Side-chain swaps in an antibody Fv directed at a staphylococcal cyclophilin-like fold protein

The target was a Staphylococcus protein with a cyclophilin-like fold, possibly one domain of a longer chain. Its site spanned strands and loops, mixing aromatic and aliphatic side chains with asparagines and lysines.

Target sequence: MELTMKEINNNEKYHNFSQNFSTNPQFMKQINKGDIMLYQDNCLVIFYKDFKTNIKYTPIGKINNMENLGIINHSSEITVSFKI

Starting Fv: VH: DVQLQESGPSLVKPSQTLSLTCSVTGDSVERRWWSWIRKFPGNRLEYMGFVDYGDGTIYNPSLKSRISITRDTSKNQYYLDLNSVTTEDTATYYCANYNLDYWGQGTLVTVSA VL: DIVLTQSPATLSVTPGNSVSLSCRASQSIDDFLHWYQQKSHESPRLLIKYASTLESGIPSRFSGSGSGTDFTLSINSVETEDFGMYFCQQSYTFPETFGGGTKLEIK

A model of the two together, with the target as the first chain:
């Protein structure tokens, strides 16, 4: 699956799905580079900075390749491929 | 260099809707989450709510039935509507980004008959 | 809602002296405590985020400390431009709340 992801808040990229997903919102307190979260029930988020937050997210996963995260910092829009 | 500017009426009558505009320059309104904050006489600050990148909103429960925050990406603006105002809503209103590190200059709104 | 209590309400100081401002939370907020300065007819200005992290562009004479419920803003060698209101703000639980402020004034 390939997604076009847009910049928000200078620390994350997001994609809004047209469908809703099951959620388990958690108070993360700390976000780390490479974290993948669901915001609310339809917004997939990839974080490319470490920071603290009071926003609840549903944890999805984590990106392991840190070189790609550096490229994310320099783009307003990226395309991300997901494999099952 | 993000700059925020509030605009709207300085005087509103009780029971009317207070409507304010925040004009954003130096960034696109769709690239951040945006907030409204107010400061009452006597230096009490109240966080009112914010709008996210999907037009989702989270409001202070004390205002939930009266407040609406919306945005217009084509004008690079976002808005506050506060319904059914009373004299207790007299305050200086600020727009700000979600992280509260960029603030507008504030606009005083007086609610008076 | 989390209540933040600032003390003292007013602090008079001669320029060049050092001061400390207190903020106490009604429950633990870890380090989710931020400090703002507001001068007359200006908007609030973020000074310190997450209890102790100095915001970019803020003079190093400002510092913050604390965690849990007790927090301190310190100003080493107060300058004349430092007079004004100081607010703490918590972001641990929505709605975010502010303290009642401390007025820093010339002695």

All structures and binding effects were predicted by computation, and none was measured. Numbering is sequential along each chain; residues marked VH or VL belong to the binder, and all others to the target. Each round altered the best design so far, the current lead, and was judged against it.

1. VH Y53W was paired with VH G54S. The tyrosine had rested against target Ile8, Tyr14, Tyr39 and Cys43, while the glycine grazed Asn16. Predicted binding was essentially unchanged, and neither swap was kept. Tryptophan covered the same patch and reached Asn16, while serine made no lasting contact, suggesting room for a larger ring but little reward.

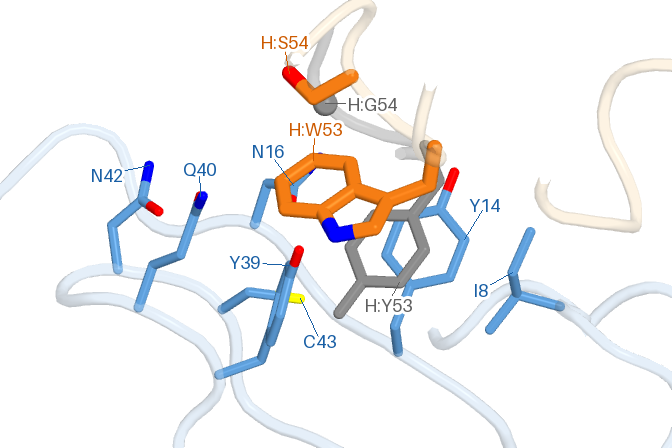
VH Y53W and G54S, old side chains gray and new ones orange, with target residues including Ile8, Tyr14, Asn16 and Tyr39 in blue. Only one of the repeated predictions is pictured each time, with dashes for its possible hydrogen bonds; the discussion ignores those that don't recur across predictions.

2. This round combined VH Y53L and Y98E with VL F32Y and Y50D. The VH tyrosines had met the Tyr14 patch and target Asn54 and Ile55, respectively; both VL rings lay against Lys52. The variant came out far behind in the prediction. It could not be placed reliably, so contacts offered no explanation, though losing three rings plausibly cost packing.

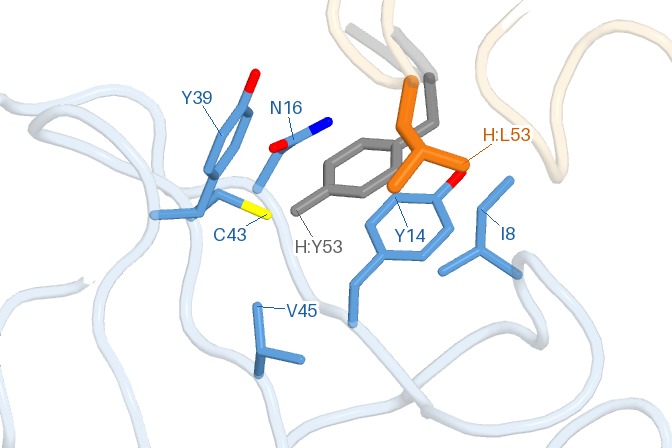
VH Y53L laid onto the earlier design's pose, near target Ile8, Tyr14 and Tyr39.

3. VH F50Y, I58S and Y98V accompanied VL Y50A. The first two positions had only brushed Tyr39, whereas VH Tyr98 hydrogen-bonded to target Asn54 and VL Tyr50 to the Lys52 backbone. Predicted affinity fell sharply. No dependable complex emerged, but valine and alanine side chains cannot supply those bonds.

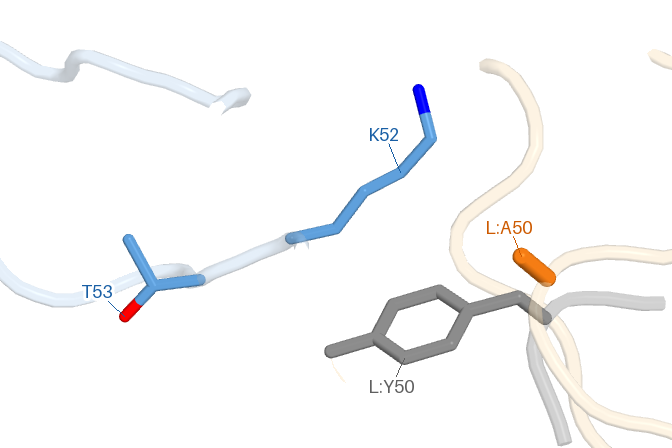
VL Y50A beside target Lys52 and Thr53.

4. VH Y53D and VL D30G replaced the ring on the Tyr14 patch and an aspartate salt-bridged to Lys29. The pair was predicted to be severely damaging. The binding geometry was uncertain; either a charge on a largely nonpolar surface or the missing ion pair could have been responsible.

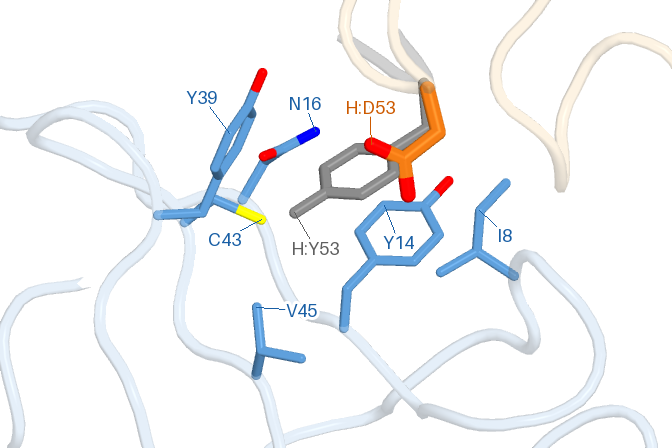
VH Y53D overlaid on the earlier design's pose, with target Ile8, Tyr14, Tyr39 and Cys43.

5. The swaps were VH R32K and D52N with VL Y50R and Y92D. In that order, the old residues had skimmed Ile8 and Asn9, hydrogen-bonded to Tyr39, engaged Lys52, and covered Phe27 and Lys29. The variant was expected to be a weaker binder. Without a trustworthy model of the complex, the cause remained open.

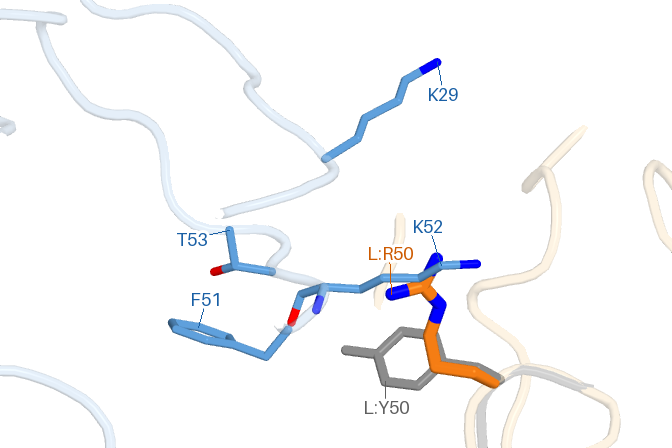
VL Y50R superimposed on the earlier design's pose, near target Lys29, Lys52 and Thr53.

6. VH W33R came with VL Y92E. The tryptophan had nestled among Ile8, Asn9, Tyr39 and Ile55, and the tyrosine against Phe27 and Lys29. Predicted binding was reduced. No clear arrangement was found, but both swaps put charges where rings had covered partly hydrophobic surface, a probable penalty.

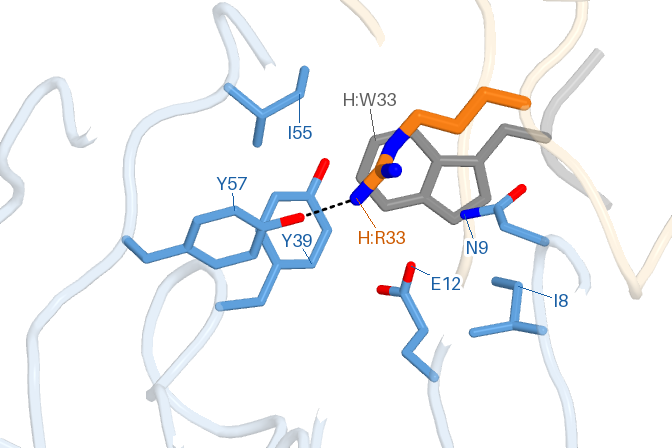
VH W33R among target Ile8, Asn9, Tyr39 and Ile55.

7. VL Y92D alone changed the CDR-L3 residue lying over Phe27 and Lys29. Predicted affinity fell. The docking was unresolved, but the result suggested that a ring against phenylalanine and the lysine's hydrocarbon stem was worth more than a possible salt bridge, consistent with rounds 5 and 6.

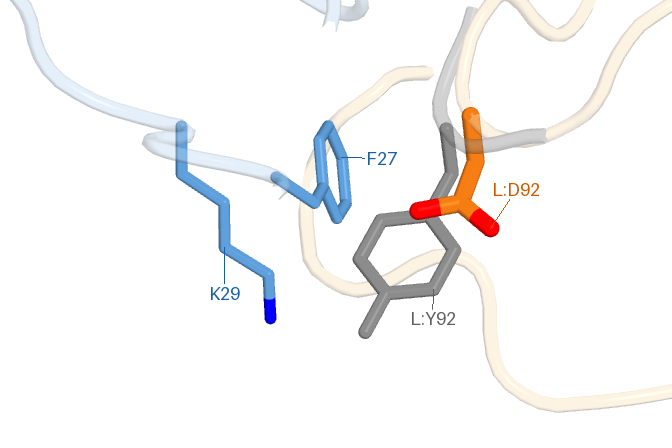
VL Y92D with target Phe27 and Lys29.

8. VH W33Y and G56N altered the CDR-H1 ring among Ile8, Asn9, Tyr39 and Ile55 and a CDR-H2 glycine without a regular partner. The design came out far ahead in the prediction and became the current lead. Tyrosine preserved the packing and the backbone hydrogen bond to Asn9, the asparagine lightly met Gln40, and VH Tyr53 gained packing and a hydrogen bond with Asn16. A smaller ring may have let the loops settle more closely, although neither swap was tested alone.

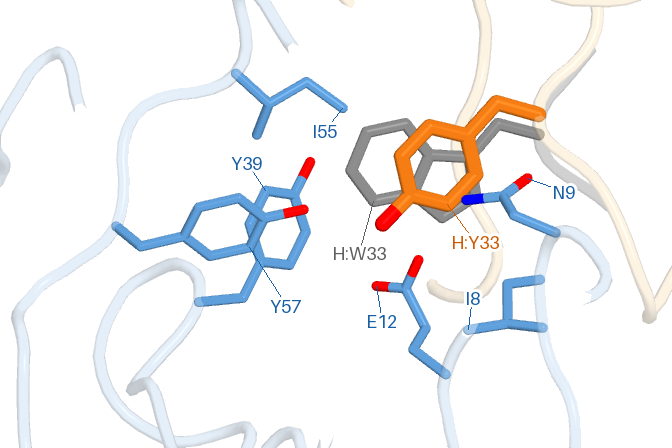
VH W33Y surrounded by target Ile8, Asn9, Tyr39 and Ile55.

9. VH Y98K replaced the CDR-H3 tyrosine that hydrogen-bonded to target Asn54 and leaned on it and Ile55. The swap was predicted to be tolerated, leaving the current lead in place. Lysine retained the hydrogen bond and the Ile55 contact, so a long side chain with a donor at its tip apparently sufficed.

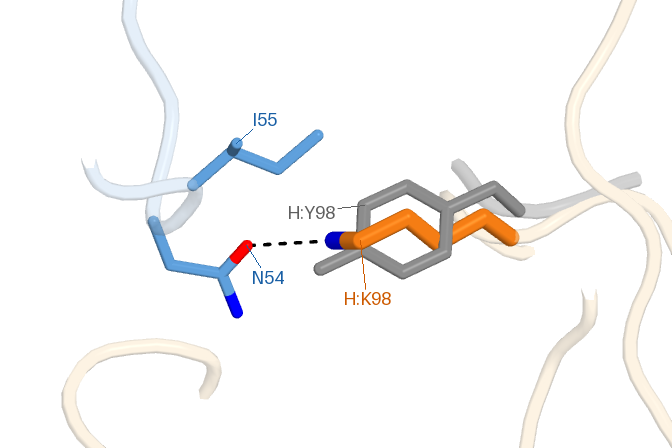
VH Y98K next to target Asn54 and Ile55.

10. VH Y53H exchanged the ring then touching Ile8, Tyr14, Asn16, Tyr39 and Cys43. Predicted binding improved, and histidine was carried forward. It kept Ile8, Tyr14 and Tyr39 but gave up Cys43 and Asn16, hydrogen bond included. The contacts did not explain the gain.

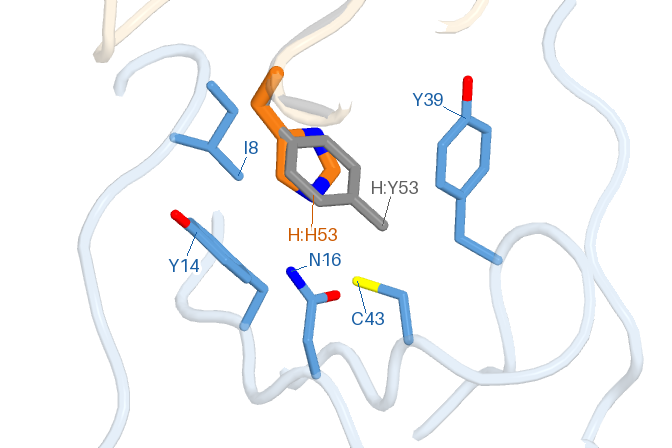
VH Y53H against target Ile8, Tyr14, Asn16, Tyr39 and Cys43.

11. VH R31N, D52I and Y98T were joined by VL E96Q. VH Arg31 had shared a backbone hydrogen bond with Asn9, VH Asp52 had bonded to Tyr39, and the other two to target Asn54. The result was expected to be a much weaker binder. Its placement was unreliable; disturbing several polar contacts at once was a plausible cause.

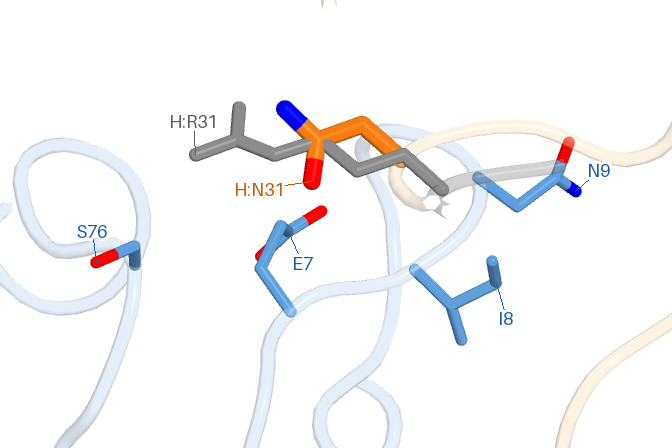
VH R31N near target Glu7, Ile8 and Asn9.

12. This round made VH Y33F, G54N and Y98K with VL S52D. VH Tyr33 had contacted Ile8, Asn9, Tyr39 and Ile55, and VH Tyr98 target Asn54 and Ile55; the glycine and serine had no stable partners. The set was predicted to be advantageous, and all four entered the current lead. Phenylalanine kept its predecessor's contacts, lysine behaved as in round 9, and VL Asp52 stayed free of the target. VH Asn54 hydrogen-bonded to Asn16 and VH Asn56 settled against Gln40, while VL Phe32 lost contact with target Asn54. The added bond may have helped, but no swap could be credited individually.

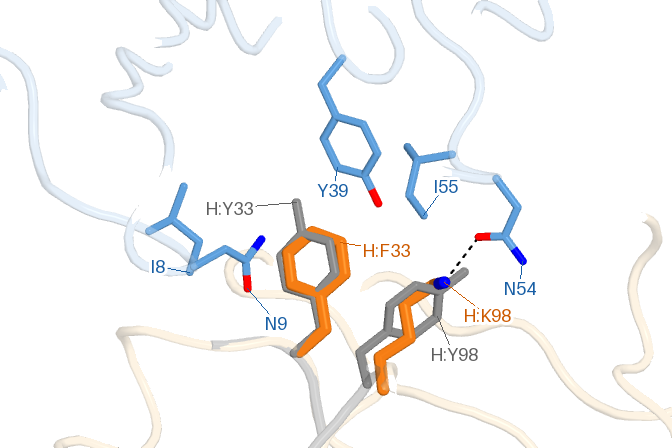
VH Y33F and Y98K with target Ile8, Asn9, Tyr39, Asn54 and Ile55.

13. VH F33P, F50Y and D52Y were combined with VL Y50H. VH Phe33 had occupied the Ile8–Ile55 patch, VH Phe50 had brushed Ile55, and VH Asp52 and VL Tyr50 had hydrogen-bonded to Tyr39 and the Lys52 backbone, respectively. The variant came out behind in the prediction. Proline merely grazed Asn9, and both of those bonds disappeared. VH Tyr52 covered Ile8, Tyr39 and Ile55, and VH His53 and VH Asn56 gained hydrogen bonds, apparently without compensating fully.

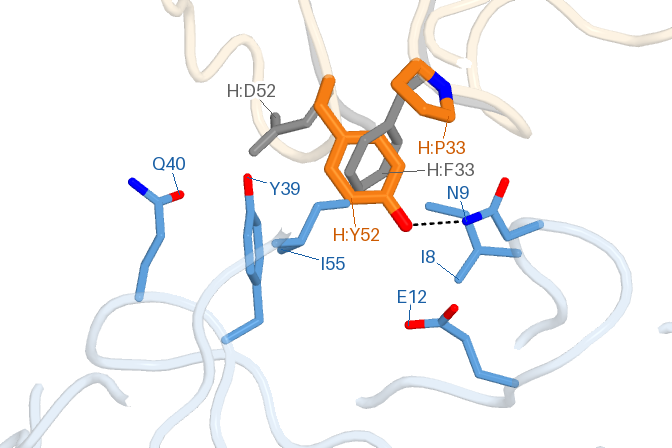
VH D52Y and F33P beside target Ile8, Asn9, Tyr39 and Ile55.

14. VH R31S, F33N and D52W changed residues that together touched Glu7, Ile8, Asn9, Tyr39 and Ile55, while VL F32Y changed one against Phe27, Lys29 and Thr53. Predicted binding was greatly reduced. No credible structure was available to explain this, though losing the ring at VH 33 may have contributed.

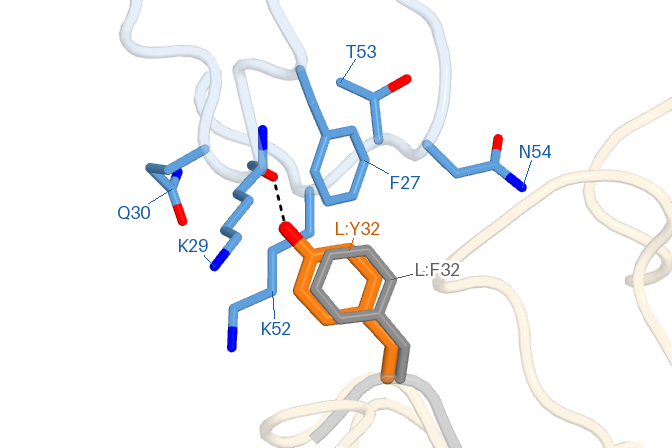
VL F32Y near target Phe27, Lys29 and Thr53.

15. VL F32Y by itself added a hydroxyl to the CDR-L1 ring touching Phe27, Lys29 and Thr53. The swap was predicted to be damaging. Tyrosine hydrogen-bonded to the backbones of Lys29 and Thr53 but lost its packing against Thr53. The new bonds perhaps failed to repay the cost of stripping water from the hydroxyl and shifting the ring.

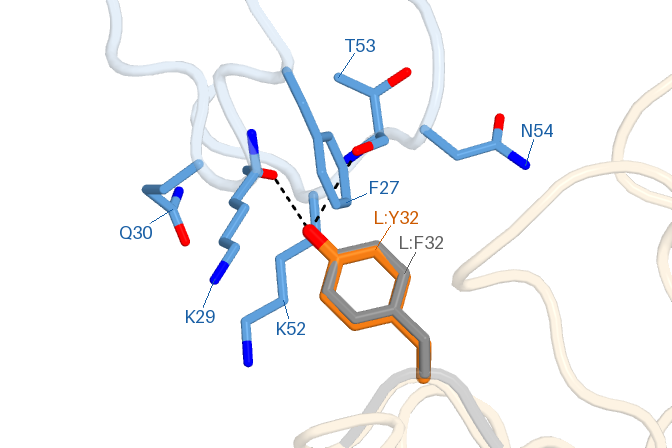
VL F32Y with target Phe27, Lys29, Gln30 and Thr53.

16. VH F50L, N54K and K98G accompanied VL Y50H. The phenylalanine had skimmed Ile55, and the others had hydrogen-bonded to target Asn16, Asn54 and Lys52, respectively. Predicted affinity fell steeply. All three bonds vanished, leucine and glycine made no persistent contact, and VH Phe33 lost its packing against Asn9. A new bond from VH Asn56 to Gln40 seemingly could not offset these losses.

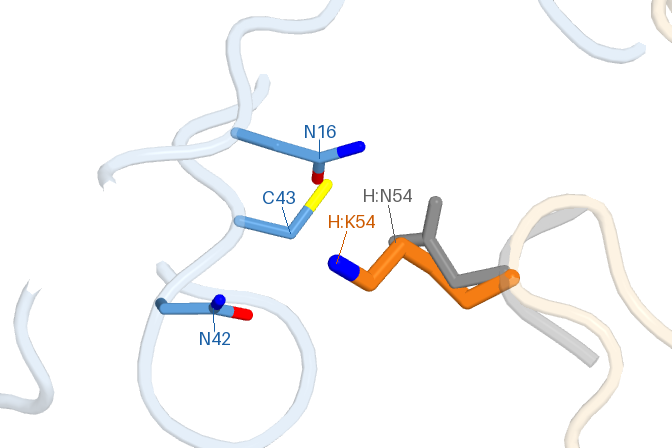
VH N54K beside target Asn16, Asn42 and Cys43.

17. VH E30K, R32K and D52T came with VL D31E. The first two positions had only fringed the surface around Ile8; VH Asp52 had hydrogen-bonded to Tyr39, and VL Asp31 had paired with Lys52. The design came out far behind in the prediction. Glutamate preserved the salt bridge, but threonine lost the hydrogen bond, VH Phe33 left Tyr39, and VL Phe32 traded Thr53 for Lys52. A looser hold on Tyr39 was one likely contributor.

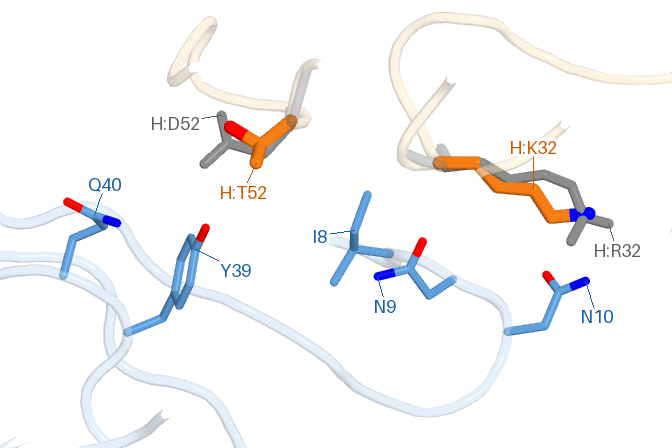
VH R32K and D52T near target Ile8, Asn9, Asn10 and Tyr39.

The best design was that of round 12, expected to be a much stronger binder than the start. It carried VH W33F, Y53H, G54N, G56N and Y98K with VL S52D, and its interface was modelled with confidence.

Final Fv: VH: DVQLQESGPSLVKPSQTLSLTCSVTGDSVERRFWSWIRKFPGNRLEYMGFVDHNDNTIYNPSLKSRISITRDTSKNQYYLDLNSVTTEDTATYYCANKNLDYWGQGTLVTVSA VL: DIVLTQSPATLSVTPGNSVSLSCRASQSIDDFLHWYQQKSHESPRLLIKYADTLESGIPSRFSGSGSGTDFTLSINSVETEDFGMYFCQQSYTFPETFGGGTKLEIK

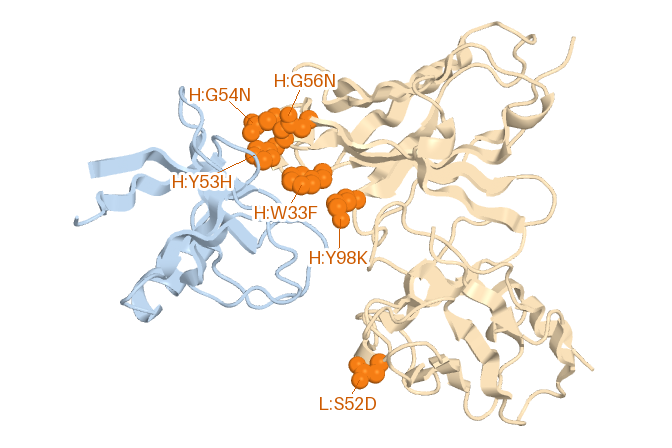
The whole final complex, target pale blue and binder pale orange, with side chains that differ from the start as orange spheres.

Overall, the predictions favored rings over two target patches. Around Ile8, Tyr14, Tyr39 and Ile55, the better designs had phenylalanine or tyrosine at VH 33 and histidine at VH 53. Over Phe27 and Lys29, single swaps supported keeping VL Phe32 and VL Tyr92.

The favored polar contacts, whose separate worth was mostly untested, joined VH Asp52 to Tyr39, VH Asn54 to Asn16, VH Asn56 to Gln40 and VL Tyr50 to the Lys52 backbone. Target Asn54 was held by lysine or tyrosine at VH 98, VL Glu96 and the VL Ser91 backbone, while VL Asp30 and VL Asp31 paired with Lys29 and Lys52.

The predictions argued against a hydroxyl on VL Phe32 and an acid at VL 92. Less certainly, since the swaps came in groups, they disfavored nonaromatic residues at VH 33 or 53, short or acidic ones at VH 98, and replacing VH Asp52 or VL Tyr50. Extra hydrogen bonds alone did not guarantee better predicted binding.